The target is the divalent-cation tolerance protein CutA from Thermoplasmata.

Target sequence: MGHIIVLCTGSEGEATRIAKTLVEEHFVACANVIDAESFFWWNGHVQEEKEKLLIMKTREDVWDNLRDRIKELHSYELPEIIAVPVKYGLEDYLRWIEDMVGEKWKS

Starting nanobody, numbered sequentially along the chain: EVQLVESGGGLVQPGGSLRLSCAASGGTISTFTIGWFRQAPGKEREFVAAIKPRNGVTAYADSVKGRFTISADNSKNTAYLQMNSLKPEDTAVYYCAKFYFKAPDDWGQGTLVTVSS

Folding the sequences together gives this model.
């Protein structure tokens, strides 16, 4: 069973709602929300934006469903959503992620 | 290139209501997100609310949640900001803008809202 960390940015007005919804719906086991300053090229200029960064922990096999759910919840048409594999983790913590995520919670 | 035109600003007493409009041309609002921002004198422009008209998803700043409601009418290519229970701290020039990615662009000219006794 593979585990991933999923990174997503959003505006202050939505980050907490998205994080809570994804945990409540068992797409992710955990979501951290932290402050971010973002610098990036857009429309020919370097932009500077204050955002929130969501750091989420889940199973690799729910990636497609998680990506699609984030797109539904997110106010941007092109949200930042990327994933990195968890190479190492505390075994009991990784097992907890597996237990908290998935279709078994849909009733 | 999308052009956005705000209207509906004015003077209102505390506790009152206003409805702002953001009319779009040069593009279809169901293909991007519309956001409202405001700037009070001497302050940075701040996010107020956003709507994705394609599916109705909304976002609100904490300072306006429960008091302001953003909506869209795709047939009129227009978004609306209903502002209720207005406070003096809501006094600002209100702008609408297009979101597609992280940064708003295609800003309107702004409409002044003044809340005072």
């Amino acid at each position: 069973m593979g585990h991933i960390i999923v990174l997503c940015t959003g505006s202050e007005g939505e980050a907490t709602r998205i994080a809570k919804t994804l945990v409540e719906e068992h797409f992710v086991a955990c979501a951290n929300v932290i402050d971010a300053e973002s610098f990036f090229w857009w429309n020919g200029h370097v932009q500077e934006e204050k955002e929130k960064l969501l750091i989420m922990k889940t199973r690799e096999d729910v990636w497609d469903n998680l990506r699609d759910r984030i797109k539904e919840l997110h106010s941007y048409e092109l949200p930042e959503i990327i994933a990195v594999p968890v190479k190492y983790g505390l075994e009991d913590y990784l097992r907890w992620i597996e237990d908290m995520v998935g279709e078994k919670w849909k009733s | 290139e999308v052009q956005l035109v705000e209207s509906g600003g004015g003077l209102v007493q505390p506790g009152g209501s206003l409805r702002l409009s953001c009319a779009a041309s040069g593009g279809t609002i169901s293909t991007f997100t519309i956001g409202w921002f405001r700037q009070a004198p001497g302050k940075e422009r701040e996010f107020v609310a956003a709507i994705k008209p394609r599916n109705g998803v909304t976002a609100y700043a904490d300072s306006v949640k429960g008091r302001f409601t953003i909506s869209a009418d795709n047939s009129k290519n227009t978004a609306y900001l209903q502002m209720n229970s207005l406070k003096p701290e809501d006094t600002a020039v209100y702008y609408c803008a297009k979101f597609y990615f992280k940064a708003p662009d295609d800003w309107g000219q702004g409409t002044l809202v003044t809340v005072s006794s």

All structures and binding outcomes described here are computed predictions, and none has been measured.

## Design 1

Following the binder edits Phe32 to Asp, Val57 to Pro and Phe101 to Tyr, predicted binding is reduced. In the starting design, Val57 in CDR2 rests against target Leu73, and Phe101 in CDR3 lies on target Phe40, Trp42 and Leu78. The variant has no reliable pose to show which edit matters, and the start remains the running best.

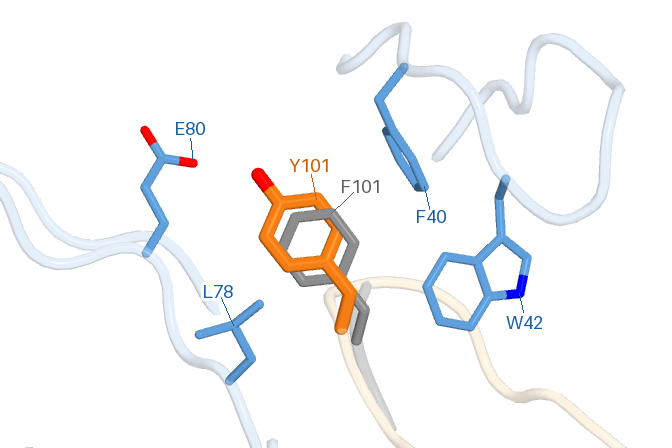
Phe101 to Tyr near target Phe40, Trp42 and Leu78, with the old side chain gray, the new one orange and target residues blue. The close-ups each come from a single predicted structure, whose polar contacts are dashed; only those that persist from model to model count as bonds in the text.

## Design 2

Calculations indicate that Val57 to Lys, Lys102 to Tyr and Ala103 to Asn together disfavor complex formation. Lys102 forms salt bridges with target Glu51 and Glu80, which tyrosine cannot replace, while Ala103 sits against target Phe40 and Trp42. Lost charge pairing or crowding may contribute, but the new pose is uncertain. The edits are dropped.

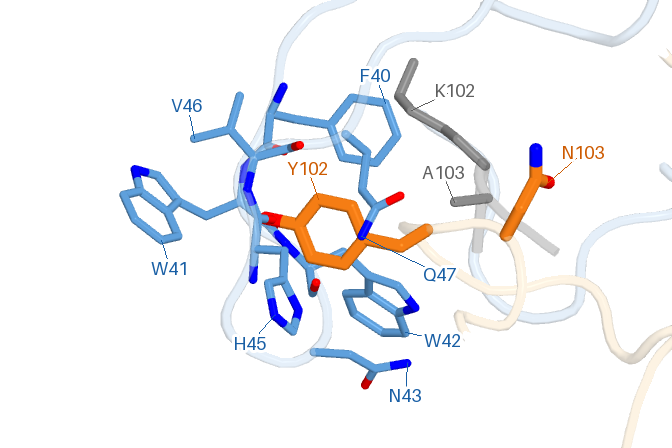
Lys102 to Tyr and Ala103 to Asn, overlaid on the earlier pose, near target Phe40, Trp42 and Gln47.

## Design 3

With Tyr100 to Leu, Phe101 to Lys and Lys102 to Arg, the binder likely ranks below the running best. Although arginine preserves the charge at 102, the other edits remove both rings that cover target Trp42 and Leu78, plausibly weakening hydrophobic packing. No dependable pose emerges, and none of the edits is kept.

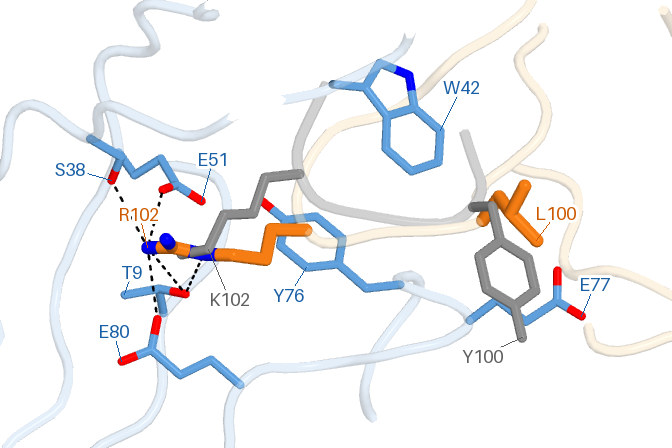
Lys102 to Arg and Tyr100 to Leu near target Trp42, Glu51, Glu77 and Glu80.

## Design 4

Judged against the running best, the Phe99 to Arg variant's predicted hold on the target is much firmer. This CDR3 phenylalanine has no consistent target contact, whereas arginine forms a salt bridge with target Glu49 and lies against target Tyr76. A long, positively charged side chain appears well suited to reaching this acidic surface. This design becomes the running best.

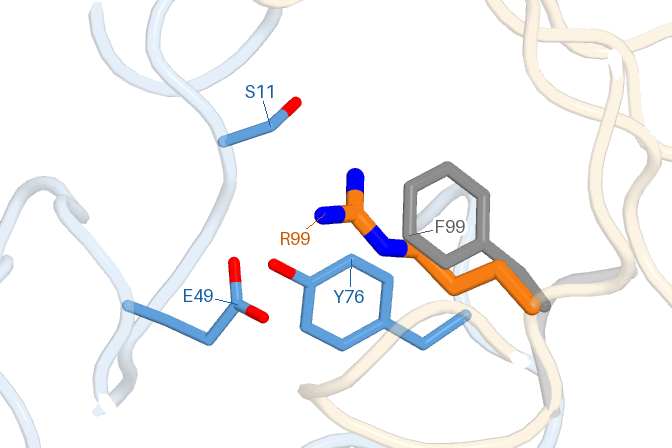
Phe99 to Arg near target Ser11, Glu49 and Tyr76.

## Design 5

Following Phe32 to Leu, Tyr100 to Arg and Asp105 to Asn, predicted binding is greatly reduced. In the running best, Tyr100 packs against target Glu77 and Leu78 and pairs with their backbone, while Asp105 hydrogen-bonds to target Trp42 and Asn43. Losing the ring or the carboxylate could unsettle CDR3, though the variant cannot be placed reliably. It is discarded.

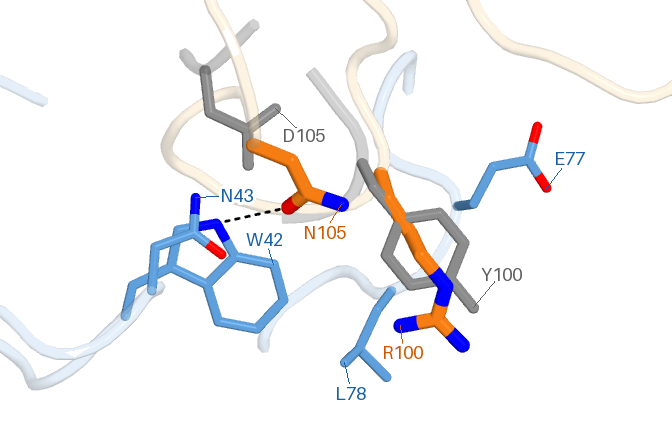
Tyr100 to Arg and Asp105 to Asn near target Trp42, Asn43, Glu77 and Leu78.

## Design 6

Calculations indicate that Phe32 to Val, Ala59 to Val and Pro104 to Val disfavor complex formation. Positions 32 and 104 have little target contact before or after. Val59 keeps alanine's contact with target Glu14 but loses Gly13, and neighboring binder Thr58 loses its backbone hydrogen bond to target Arg17. The branched side chain may displace this part of CDR2, although contacts also shift elsewhere. The running best stands.

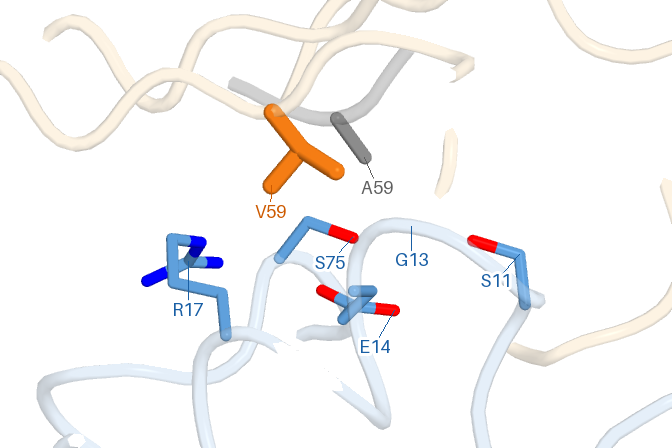
Ala59 to Val near target Gly13, Glu14 and Arg17.

## Design 7

With Ser30 to Leu, Phe32 to Ile and Lys52 to Thr, the binder likely ranks far below the running best. The two CDR1 positions contribute little direct contact, but Lys52 in CDR2 hydrogen-bonds to the backbone of target Lys71 and His74. Threonine is probably too short to do so, though no trustworthy pose confirms this. The edits are not retained.

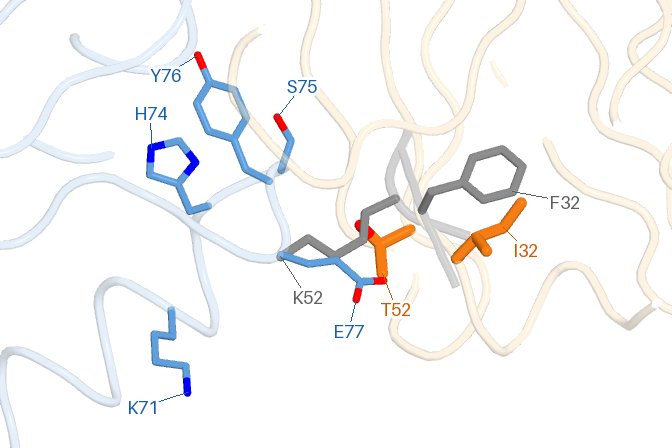
Lys52 to Thr and Phe32 to Ile near target Lys71, His74 and Glu77.

## Design 8

Judged against the running best, the variant carrying Thr31 to Asp, Ala59 to Arg and Phe101 to Tyr has a much looser predicted hold. Its pose is unresolved. Aspartate would bring negative charge near target Glu77, and arginine would add bulk where alanine fits against target Gly13 and Glu14. Neither effect is separable from the edit at 101, and all are dropped.

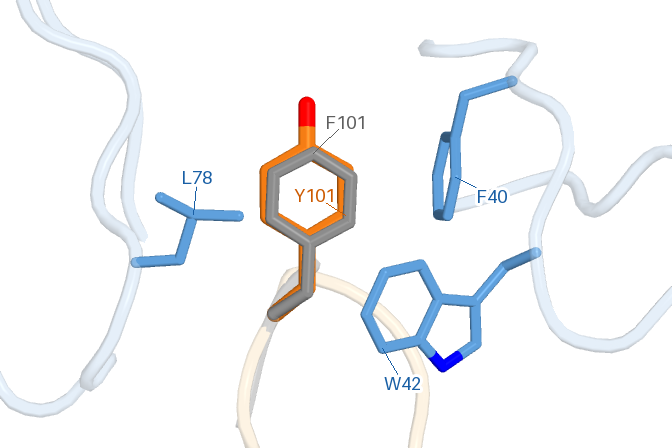
Phe101 to Tyr near target Phe40, Trp42 and Leu78.

## Design 9

Following Val57 to Thr, predicted binding is essentially unaltered. Valine only grazes the target around Leu73 in the running best, whereas the similarly sized threonine hydrogen-bonds to the backbone of target Glu72. The gain may be offset elsewhere, since binder Arg99 loses its salt bridge and Ala59 loses contact with target Gly13. The running best is unchanged.

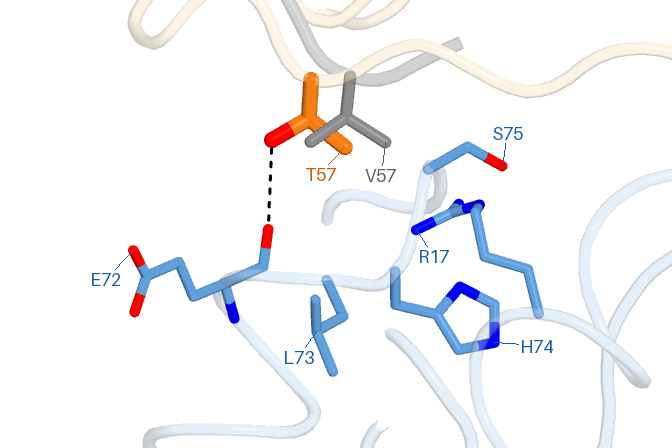
Val57 to Thr near target Glu72, Leu73 and His74.

## Design 10

Calculations indicate that Thr33 to Ser, Lys52 to Arg and Val57 to Thr together favor complex formation. Ser33 in CDR1 preserves the hydrogen bond to the target Ser75 backbone and adds packing against target Tyr76. Arg52 keeps the backbone bond to target Lys71, gives up the one to His74 and gains a salt bridge with Glu77. Thr57 bonds to target Glu72 and rests on Leu73, while binder Arg99 exchanges target Glu49 for a hydrogen bond to Ser11.

Because Thr57 alone is neutral, the benefit probably involves the other edits or their combination. All three enter the running best.

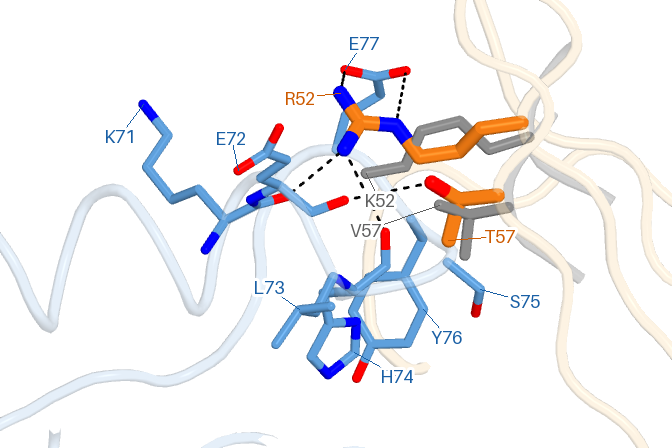
Lys52 to Arg and Val57 to Thr near target Lys71, Glu72, Leu73 and Glu77.

## Design 11

With Asn55 to Thr, the binder likely ranks alongside the running best. This CDR2 asparagine only brushes target Glu72, and threonine makes no lasting contact, so little appears to be at stake. Asn55 is retained.

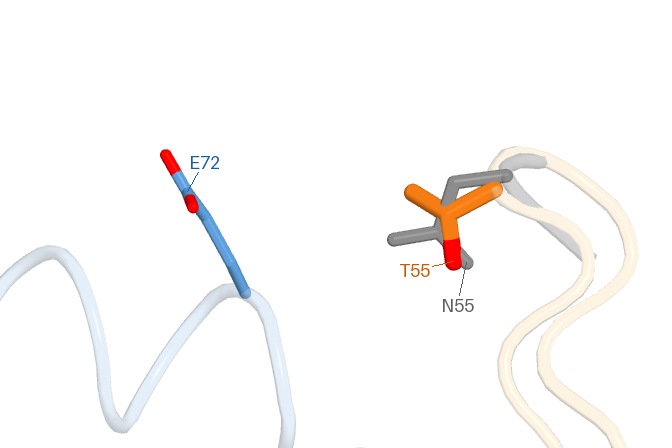
Asn55 to Thr near target Glu72.

## Design 12

Judged against the running best, the variant with Arg52 to Lys, Thr57 to Gly and Tyr100 to His has a much looser predicted hold. No reliable pose is obtained. Lys52 is compatible with earlier complexes, which casts more suspicion on removing the side chain beside target Leu73 or shrinking the ring against target Trp42 and Leu78. The edits are discarded.

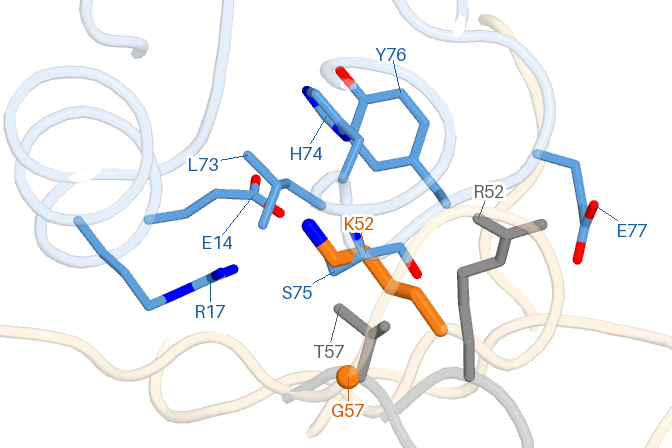
Arg52 to Lys and Thr57 to Gly, overlaid on the earlier pose, near target Leu73, Ser75 and Glu77.

## Design 13

Following Ser33 to Thr, Asn55 to Ile and Arg99 to Gln, predicted binding is reduced. Thr33 keeps its backbone partner but packs against target Ser75 instead of Tyr76, and Ile55 remains peripheral. Gln99 still lies on target Tyr76 but lacks arginine's charge and its hydrogen bond to target Ser11. This is consistent with a preference for arginine, without isolating it. The running best stands.

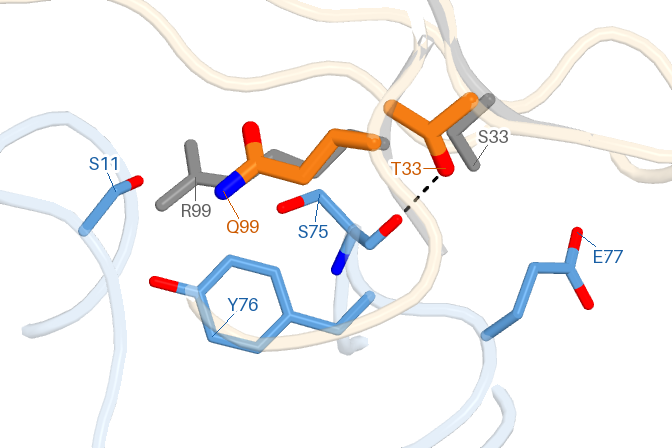
Ser33 to Thr and Arg99 to Gln near target Ser11, Ser75 and Tyr76.

## Design 14

Calculations indicate that Ala59 to Gly, Tyr100 to Glu and Phe101 to Trp strongly disfavor complex formation. The edits remove a methyl group beside target Glu14, put an acid next to target Glu77 and enlarge the ring against target Phe40 and Trp42. Repulsion and crowding are plausible, but the pose is too uncertain to tell. None is carried forward.

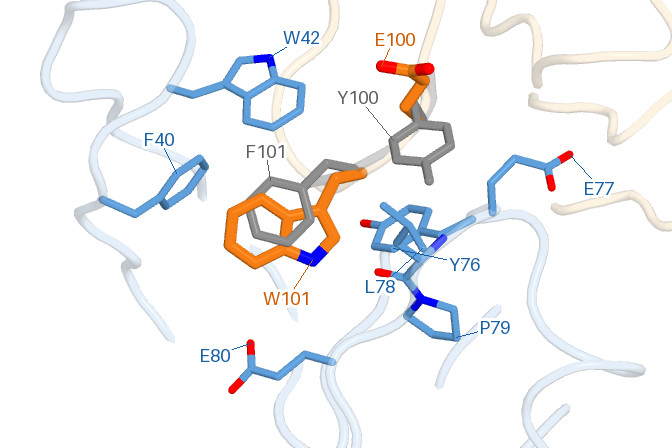
Phe101 to Trp and Tyr100 to Glu near target Phe40, Trp42, Glu77 and Leu78.

## Design 15

With Ile51 to Leu, Arg52 to Phe and Phe101 to Glu, the binder likely ranks far below the running best. Ile51 scarcely meets the target, but phenylalanine cannot reproduce the hydrogen bond or salt bridge of Arg52, and Glu101 would face a hydrophobic patch. Either mismatch could explain the lack of a credible pose. The variant is dropped.

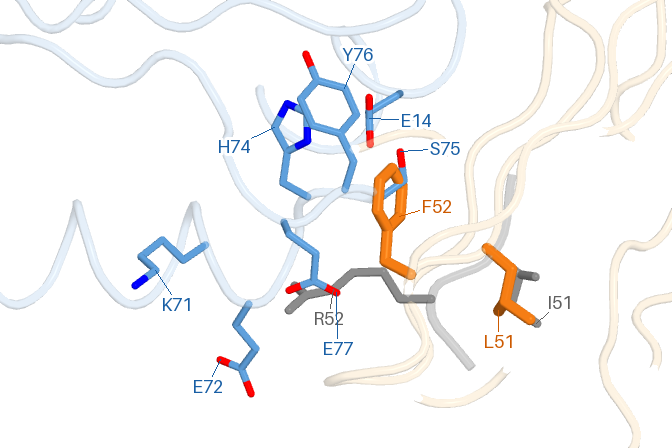
Arg52 to Phe and Ile51 to Leu, overlaid on the earlier pose, near target Lys71, Ser75 and Glu77.

## Design 16

Judged against the running best, the variant with Ile29 to Phe, Phe32 to Trp and Pro53 to Leu has a firmer predicted hold. None of the new side chains touches the target consistently. Elsewhere, binder Ala103 gains packing against target Glu49, and Lys102 loses packing against Glu80. These contacts do not explain the gain, which may reflect altered support for CDR1 and CDR2. This design becomes the running best.

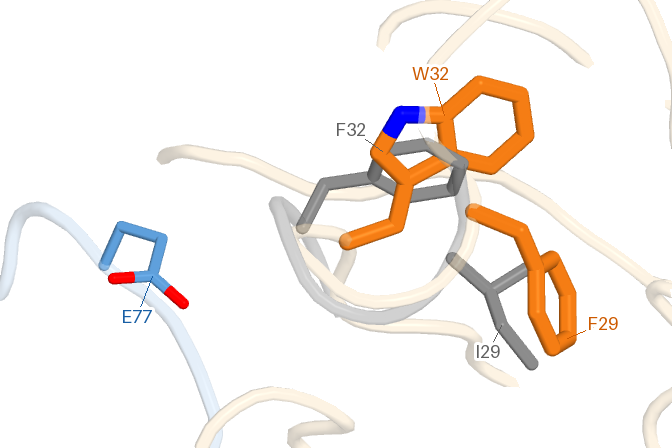
Phe32 to Trp and Ile29 to Phe, with target Glu77.

## Design 17

Following Phe101 to Tyr, predicted binding is reduced. The ring still contacts target Phe40, Trp42 and Leu78, but binder Ser33 loses its packing against target Tyr76. The added hydroxyl may be poorly accommodated at this hydrophobic patch, which could also contribute to the outcomes of designs 1 and 8. Phe101 is kept.

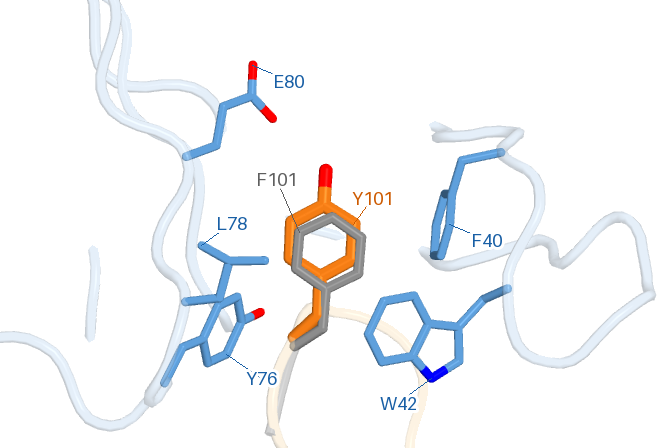
Phe101 to Tyr near target Phe40, Trp42, Tyr76 and Leu78.

## Design 18

Calculations indicate that Ser33 to Phe, Ala59 to Gly and Lys102 to His strongly disfavor complex formation. Phenylalanine cannot supply the hydroxyl of Ser33 near target Ser75, and glycine offers no side chain to target Glu14. Histidine, shorter and mostly neutral, is unlikely to bridge target Glu51 and Glu80. With no settled pose these remain inferences, and the edits are dropped.

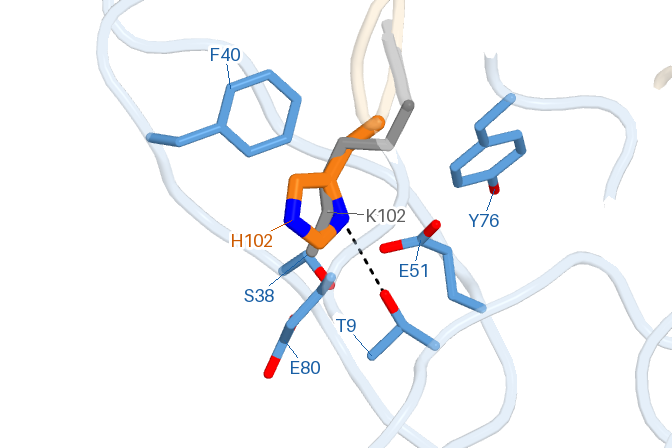
Lys102 to His near target Thr9, Glu51 and Glu80.

## Final design and target preferences

Design 16 is the best overall and is predicted to bind far better than the start, with moderate confidence in its interface. It carries Phe29, Trp32, Ser33, Arg52, Leu53, Thr57 and Arg99.

Final sequence: EVQLVESGGGLVQPGGSLRLSCAASGGTFSTWSIGWFRQAPGKEREFVAAIRLRNGTTAYADSVKGRFTISADNSKNTAYLQMNSLKPEDTAVYYCAKRYFKAPDDWGQGTLVTVSS

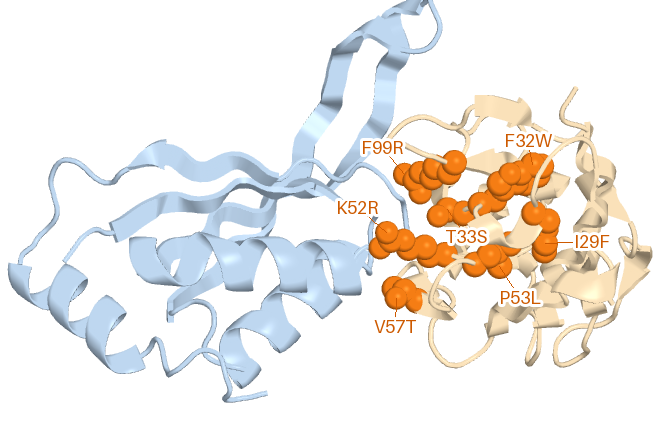
The final complex, with the target pale blue, the binder pale orange and side chains that differ from the start as orange spheres.

The predictions favor a CDR3 that covers the target's Phe40, Trp42 and Leu78 patch with Tyr100, Phe101 and a small Ala103, while Asp105 hydrogen-bonds to target Trp42 and Asn43. They also favor long, positive side chains around it. Binder Lys102 pairs with target Glu51 and Glu80, and Arg52 and Arg54 with target Glu77. Arg99, the clearest single gain, ends up against target Ser11 and Tyr76. Small polar residues at binder positions 33 and 57 suit the backbone of target Ser75 and Glu72, and alanine at 59 fits beside target Glu14.

The predictions argue most directly against tyrosine at binder position 101. They also discourage replacing Tyr100, Lys102 or Ala59, adding acids near the target's glutamates and removing the positive charge at 52 or 99, although that evidence comes from combined edits.